Antibody replacements against integration host factor subunit alpha

Target, integration host factor subunit alpha: MGKLTRKEILRELHERTGLSQRMLSQIVETLLEEMKKAFDLSEEIKISGFGTFIPVYTRPRQGRNLKTGERVAIPSFKKVLFHLSPTLRAELHNEKGK

Starting antibody Fv, with heavy (HC) and light (LC) chains each numbered sequentially: VH: EVKLVESGGGLVKPGGSLKLSCTASGIDIEIALMSWVRQIPEKRLEWVASIQYGDITFYPDSVKGRFTISRDNVRNILYLQMSSLRSEDTALYYCARGRRLDYWGQGTLVTVSS VL: DIVMTQAAFSNPVTLGTSASISCRSTKSLVDSNGFTQLYWYLQKPGQSPQLLIYQASNRASGVPDRFSSSGSGTDFTLRISRVEAEDVGVYYCAQMLEIAVTFGGGTKLEIK

All structures and outcomes here are computed predictions rather than laboratory measurements.

1. Problem: Could you tell me whether tryptophan in place of HC Tyr53, with phenylalanine in place of HC Arg97, improves predicted affinity? Solution: No, predicted affinity drops sharply, and the starting design remains the current lead. HC Tyr53 rests against target Ile54, Leu81 and His83 and hydrogen-bonds to that histidine, while HC Arg97 has no consistent target contact. The variant cannot be placed reliably. Tryptophan may be too bulky, but either replacement could be responsible.

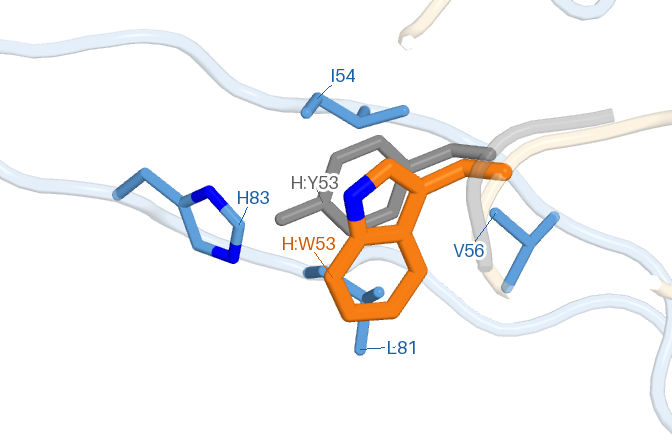
Tryptophan (orange) in place of HC Tyr53 (gray), overlaid on the earlier pose beside target Ile54, Leu81 and His83 (blue). Each close-up shows one of several predicted models, with close polar atoms joined by dashes; the text goes by what most predictions agree on, which may be fewer bonds.

2. Problem: What's the binding verdict on serine in place of HC Gly54 and threonine in place of LC Ile99? Solution: Unfavorable: much weaker predicted binding, so neither is kept. HC Gly54 grazes target Arg59, and LC Ile99 lies against target Tyr57. Polar threonine may suit that ring less well, but without a dependable model of the variant complex, the cause stays open.

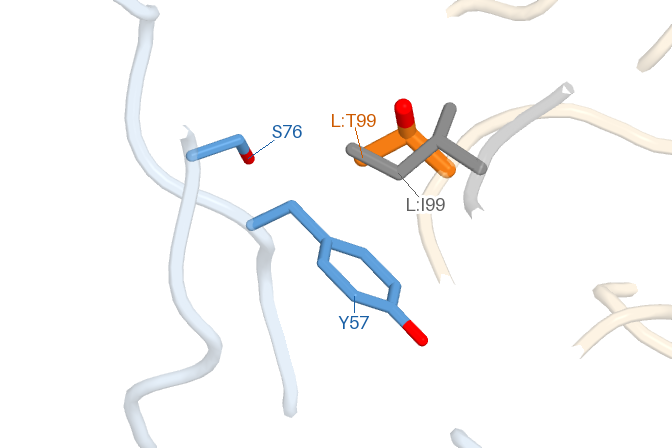
Threonine in place of LC Ile99, with target Tyr57 and Ser76.

3. Problem: Good or bad for binding: methionine in place of HC Leu33 and asparagine in place of LC Asp31? Solution: Good, by prediction, and both enter the current lead. HC Met33 reaches target Tyr57, where leucine has no lasting contact. LC Asp31 puts a negative charge near target Asp40, whereas neutral asparagine hydrogen-bonds to it. Added packing and relieved repulsion may both contribute.

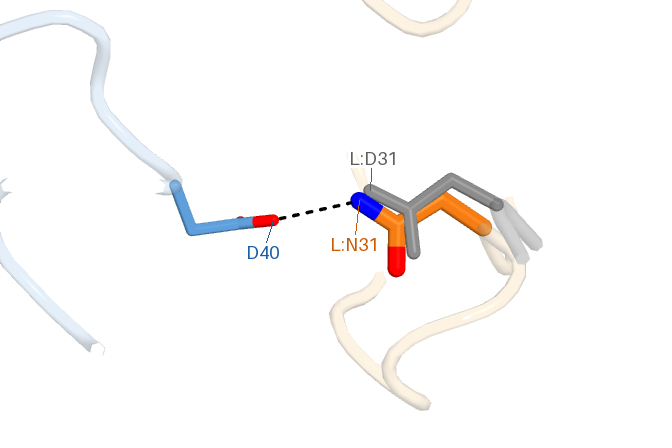
Asparagine in place of LC Asp31, with target Asp40.

4. Problem: How should a variant with valine in place of LC Leu29 and asparagine in place of LC Gln37 rank against the current lead? Solution: Level in predicted binding, so the lead stands. Neither residue at LC 29 engages the target. The shorter asparagine loses glutamine's hydrogen bond to target Asp40, perhaps offset by new contacts of LC Phe35 with target Lys36 and LC Tyr39 with target Leu41.

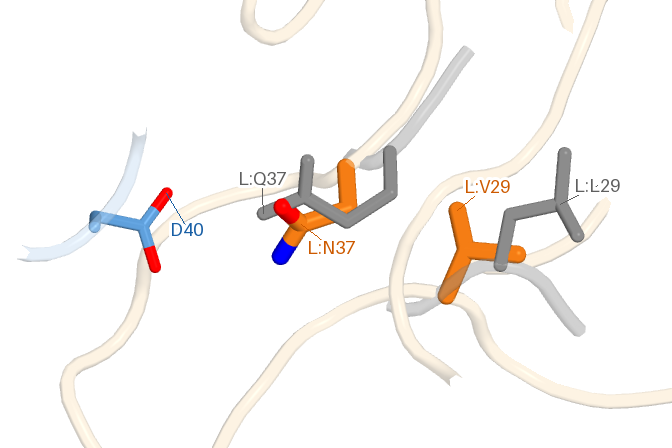
Asparagine in place of LC Gln37 and valine in place of LC Leu29, with target Asp40.

5. Problem: Describe the change in predicted affinity with valine in place of LC Ile99. Solution: Predicted affinity falls, and isoleucine stays. Valine, one carbon smaller, still meets target Tyr57, while HC Phe58 gains contact with target Pro60 and HC Arg99 with target Tyr57. These contacts do not explain the decline.

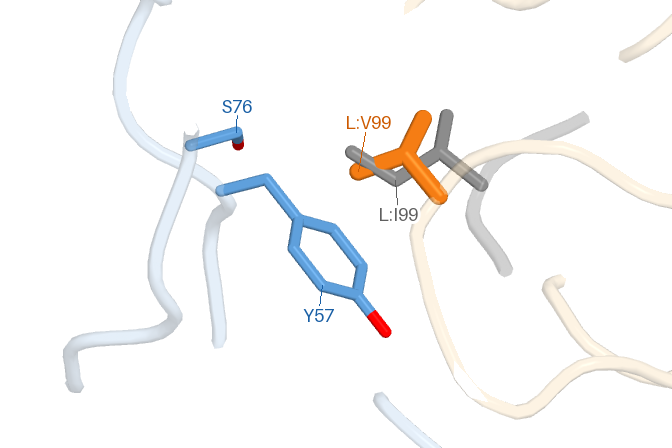
Valine in place of LC Ile99, with target Tyr57 and Ser76.

6. Problem: Does tyrosine in place of LC Gln37 make the association less stable? Solution: Yes, the modelled association becomes far less stable, so glutamine stays. Glutamine hydrogen-bonds to target Asp40, while the tyrosine variant finds no trustworthy position on the target. Since round 4 loses that bond harmlessly, the ring's bulk is the likelier problem.

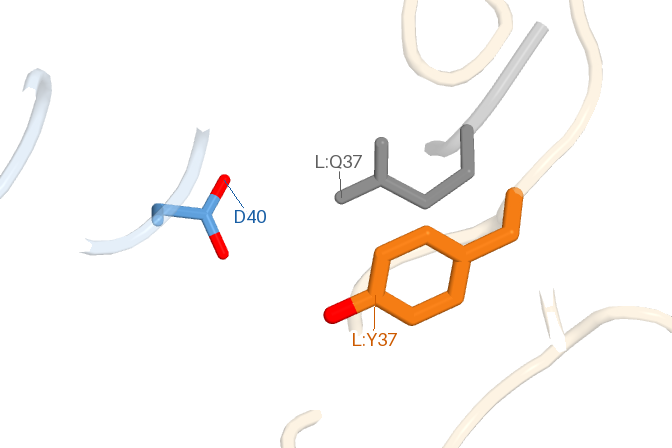
Tyrosine in place of LC Gln37, with target Asp40.

7. Problem: Could you say whether serine in place of HC Ile31, with proline in place of HC Gly54, improves affinity? Solution: No, predicted affinity drops, and both are discarded. HC Ile31 leans on target Glu44 and Ile54; serine keeps the Ile54 contact and hydrogen-bonds to Glu44. Proline gives up glycine's faint touch on target Arg59, and HC Phe58 picks up target Pro60. Lost nonpolar surface or a constrained loop could outweigh the gains.

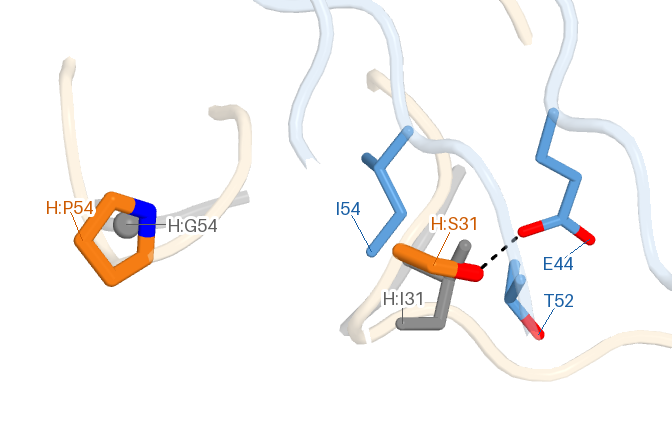
Serine in place of HC Ile31 and proline in place of HC Gly54, with target Glu44, Thr52 and Ile54.

8. Problem: What's the binding verdict on leucine in place of LC Asn33 and asparagine in place of LC Phe35? Solution: Favorable: stronger predicted binding, and both are carried forward. LC Leu33 settles against target Asp40, which LC Asn33 only brushes in the current lead. LC Phe35 contacts target Lys37 and Asp40; asparagine loses the former but keeps the latter and adds a hydrogen bond to it. A closer fit around this acid plausibly explains the pair's gain.

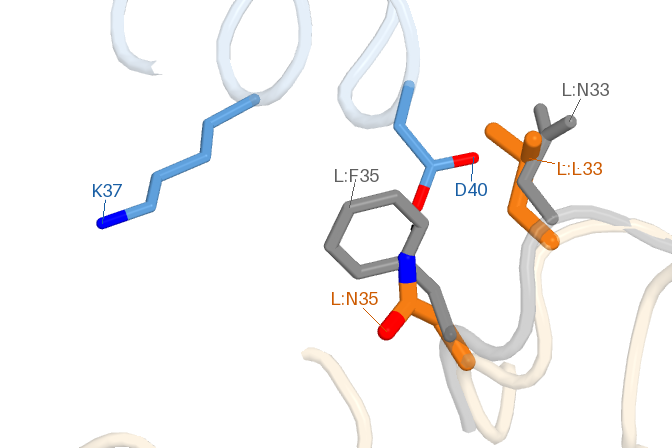
Asparagine in place of LC Phe35 and leucine in place of LC Asn33, with target Lys37 and Asp40.

9. Problem: Good or bad for binding: methionine in place of HC Ala32, valine in place of HC Ile56 and leucine in place of LC Asn35? Solution: Very bad, by prediction, and none is kept. HC Ala32 skims target Glu44, HC Ile56 rests on target Arg59, and LC Asn35 hydrogen-bonds to target Asp40. Leucine's side chain cannot make that bond, but the variant's placement is uncertain and no single replacement can be blamed.

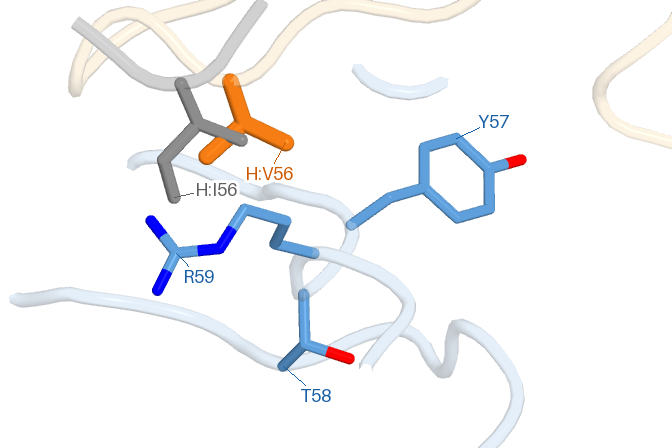
Valine in place of HC Ile56, with target Tyr57, Thr58 and Arg59.

10. Problem: How should a variant with phenylalanine in place of HC Tyr53 and aspartate in place of LC Leu33 rank against the current lead? Solution: Below it in predicted binding, so both are dropped. Phenylalanine preserves the ring's packing but loses the hydrogen bond to target His83. Aspartate brings a like charge beside target Asp40, and LC Asn31 loses its bond there. Either effect may outweigh a new hydrogen bond from HC Arg99 to target Tyr57.

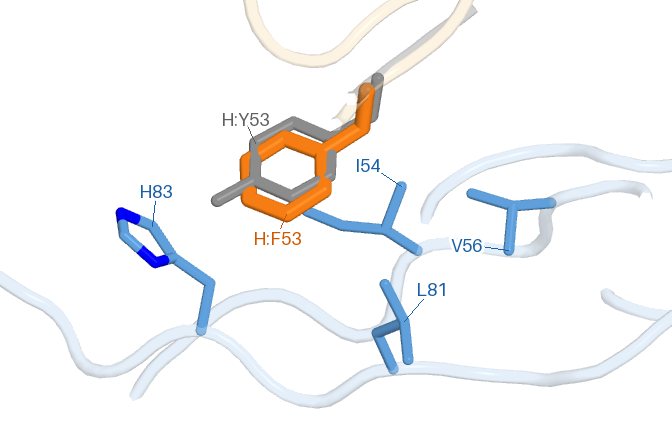
Phenylalanine in place of HC Tyr53, with target Ile54, Leu81 and His83.

11. Problem: Describe the change in predicted affinity with lysine in place of HC Leu101 and asparagine in place of LC Gln37. Solution: Predicted affinity holds steady, and the current lead is unchanged. Neither residue at HC 101 holds a target contact here. LC Gln37 now only grazes target Asp40, so losing that touch probably costs little.

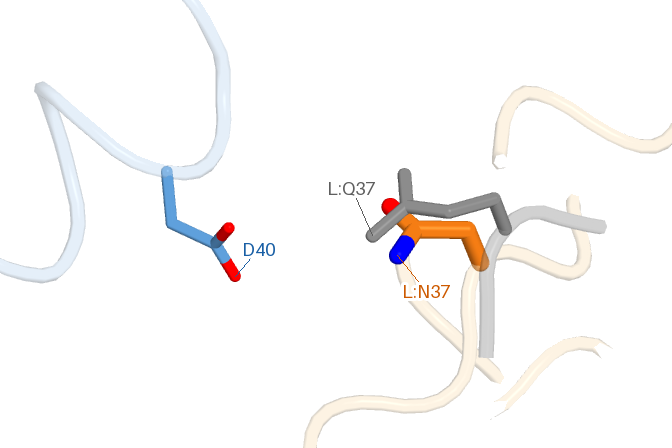
Asparagine in place of LC Gln37, with target Asp40.

12. Problem: Does isoleucine in place of HC Gly98 make the association less stable? Solution: No, the modelled association becomes more stable, and isoleucine is adopted. Neither residue consistently touches the target, so the effect probably comes from reshaping the loop. HC Arg97 gains a salt bridge to target Glu44, HC Leu101 meets target Glu43, and acidic HC Asp102 no longer sits near Glu43. HC Arg99 loses contact with target Ser42.

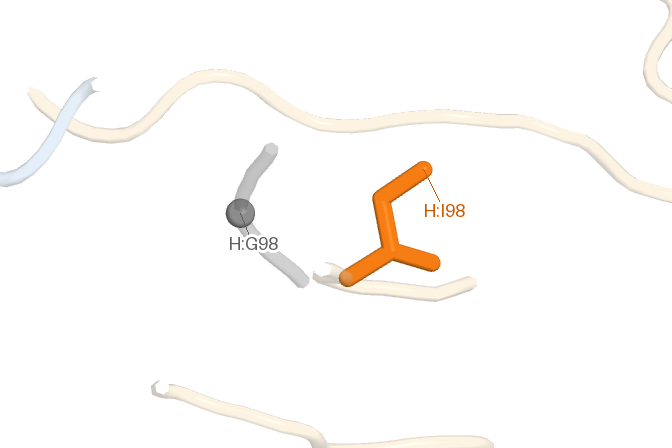
Isoleucine in place of HC Gly98, with the earlier binder overlaid on the new pose.

13. Problem: Could you tell me whether threonine in place of HC Ala32, with leucine in place of LC Ala56, improves affinity? Solution: No, predicted affinity drops, and both alanines stay. HC 32 still just brushes target Glu44, and LC 56 remains out of contact. However, HC Arg99 parts from target Leu41 and HC Leu101 from target Glu43, suggesting that added bulk disturbs their loop indirectly.

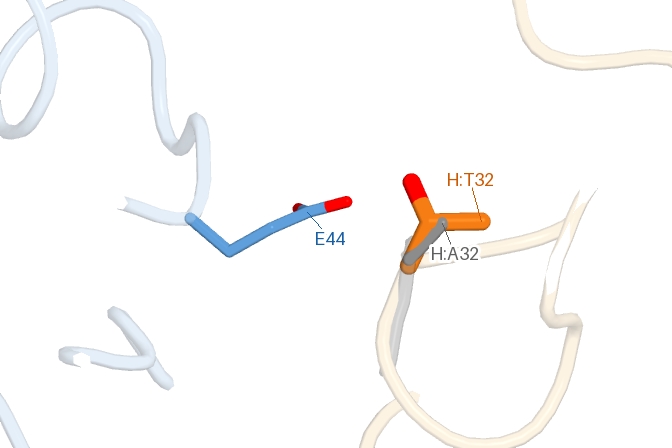
Threonine in place of HC Ala32, with target Glu44.

14. Problem: What's the binding verdict on isoleucine in place of HC Phe58 and histidine in place of HC Leu101? Solution: Unfavorable: weaker predicted binding, so neither is retained. Isoleucine loses phenylalanine's contact with target Tyr57, histidine trades packing against target Glu43 for a hydrogen bond, and HC Arg99 leaves target Leu41. The combined loss of packing may matter, but the replacements cannot be judged separately.

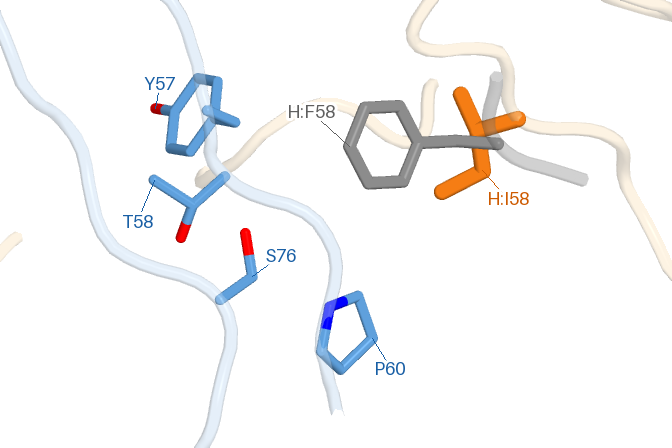
Isoleucine in place of HC Phe58, with target Tyr57, Thr58 and Pro60.

15. Problem: Good or bad for binding: lysine in place of HC Phe58, lysine in place of HC Leu101 and valine in place of LC Ile99? Solution: Good, by prediction, and all three are kept. HC Lys58 also loses target Tyr57, so that contact appears dispensable. LC Val99 keeps its own contact with Tyr57, LC Glu98 gains one, and HC Ile56 reaches target Val56. HC Lys101 lies against target Glu43, where its positive charge may help. Valine alone fares worse in round 5, and the lysine shows no benefit in round 11, so context may matter and the credit belongs to the combination.

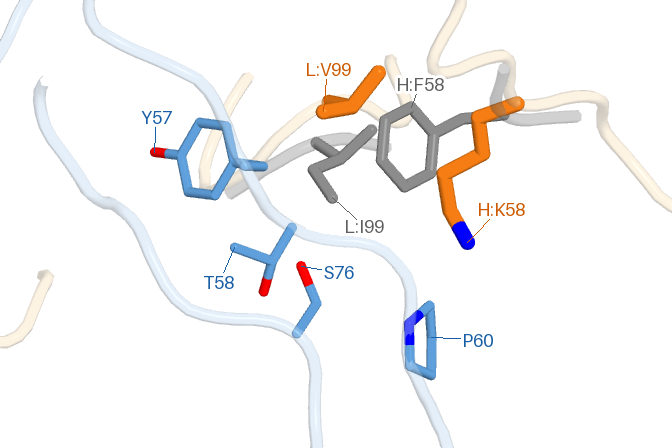
Valine in place of LC Ile99 and lysine in place of HC Phe58, with target Tyr57, Pro60 and Ser76.

The best design overall comes from round 15 and is predicted to bind far better than the start, with a confidently modelled interface: VH: EVKLVESGGGLVKPGGSLKLSCTASGIDIEIAMMSWVRQIPEKRLEWVASIQYGDITKYPDSVKGRFTISRDNVRNILYLQMSSLRSEDTALYYCARIRRKDYWGQGTLVTVSS VL: DIVMTQAAFSNPVTLGTSASISCRSTKSLVNSLGNTQLYWYLQKPGQSPQLLIYQASNRASGVPDRFSSSGSGTDFTLRISRVEAEDVGVYYCAQMLEVAVTFGGGTKLEIK

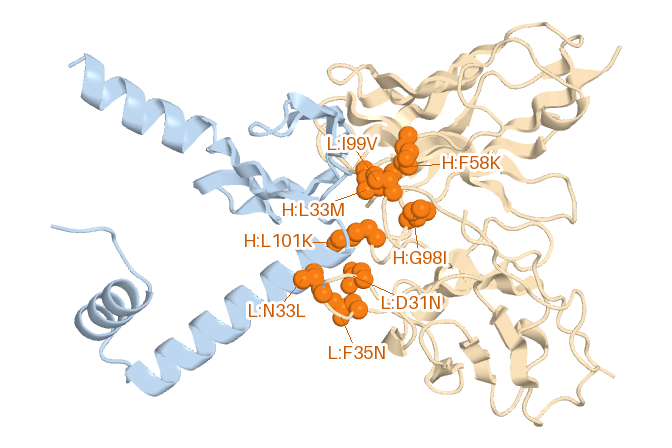
The whole final complex, with the target pale blue, the binder pale orange and side chains that differ from the start as orange spheres.

The predictions favor neutral hydrogen-bond donors around target Asp40, supplied by LC Asn31, Asn35, Gln37 and Gln55, with LC Leu33 alongside and LC Tyr54 against target Leu41. Target Glu43 and Glu44 suit positive partners, namely HC Arg97, Arg100 and Lys101, in a loop that HC Ile98 appears to shape. Along the target's strands, the favored design uses aliphatic side chains at HC 31, HC 56 and LC 99, a hydrogen bond from HC Gln52 to the backbone of target Tyr57, and both the ring and hydroxyl of HC Tyr53 at target His83. The predictions most directly disfavor tyrosine at LC 37. More tentatively, because these come with other replacements, they discourage acids near target Asp40, larger residues at HC 32, and changes to HC Tyr53 or Gly54.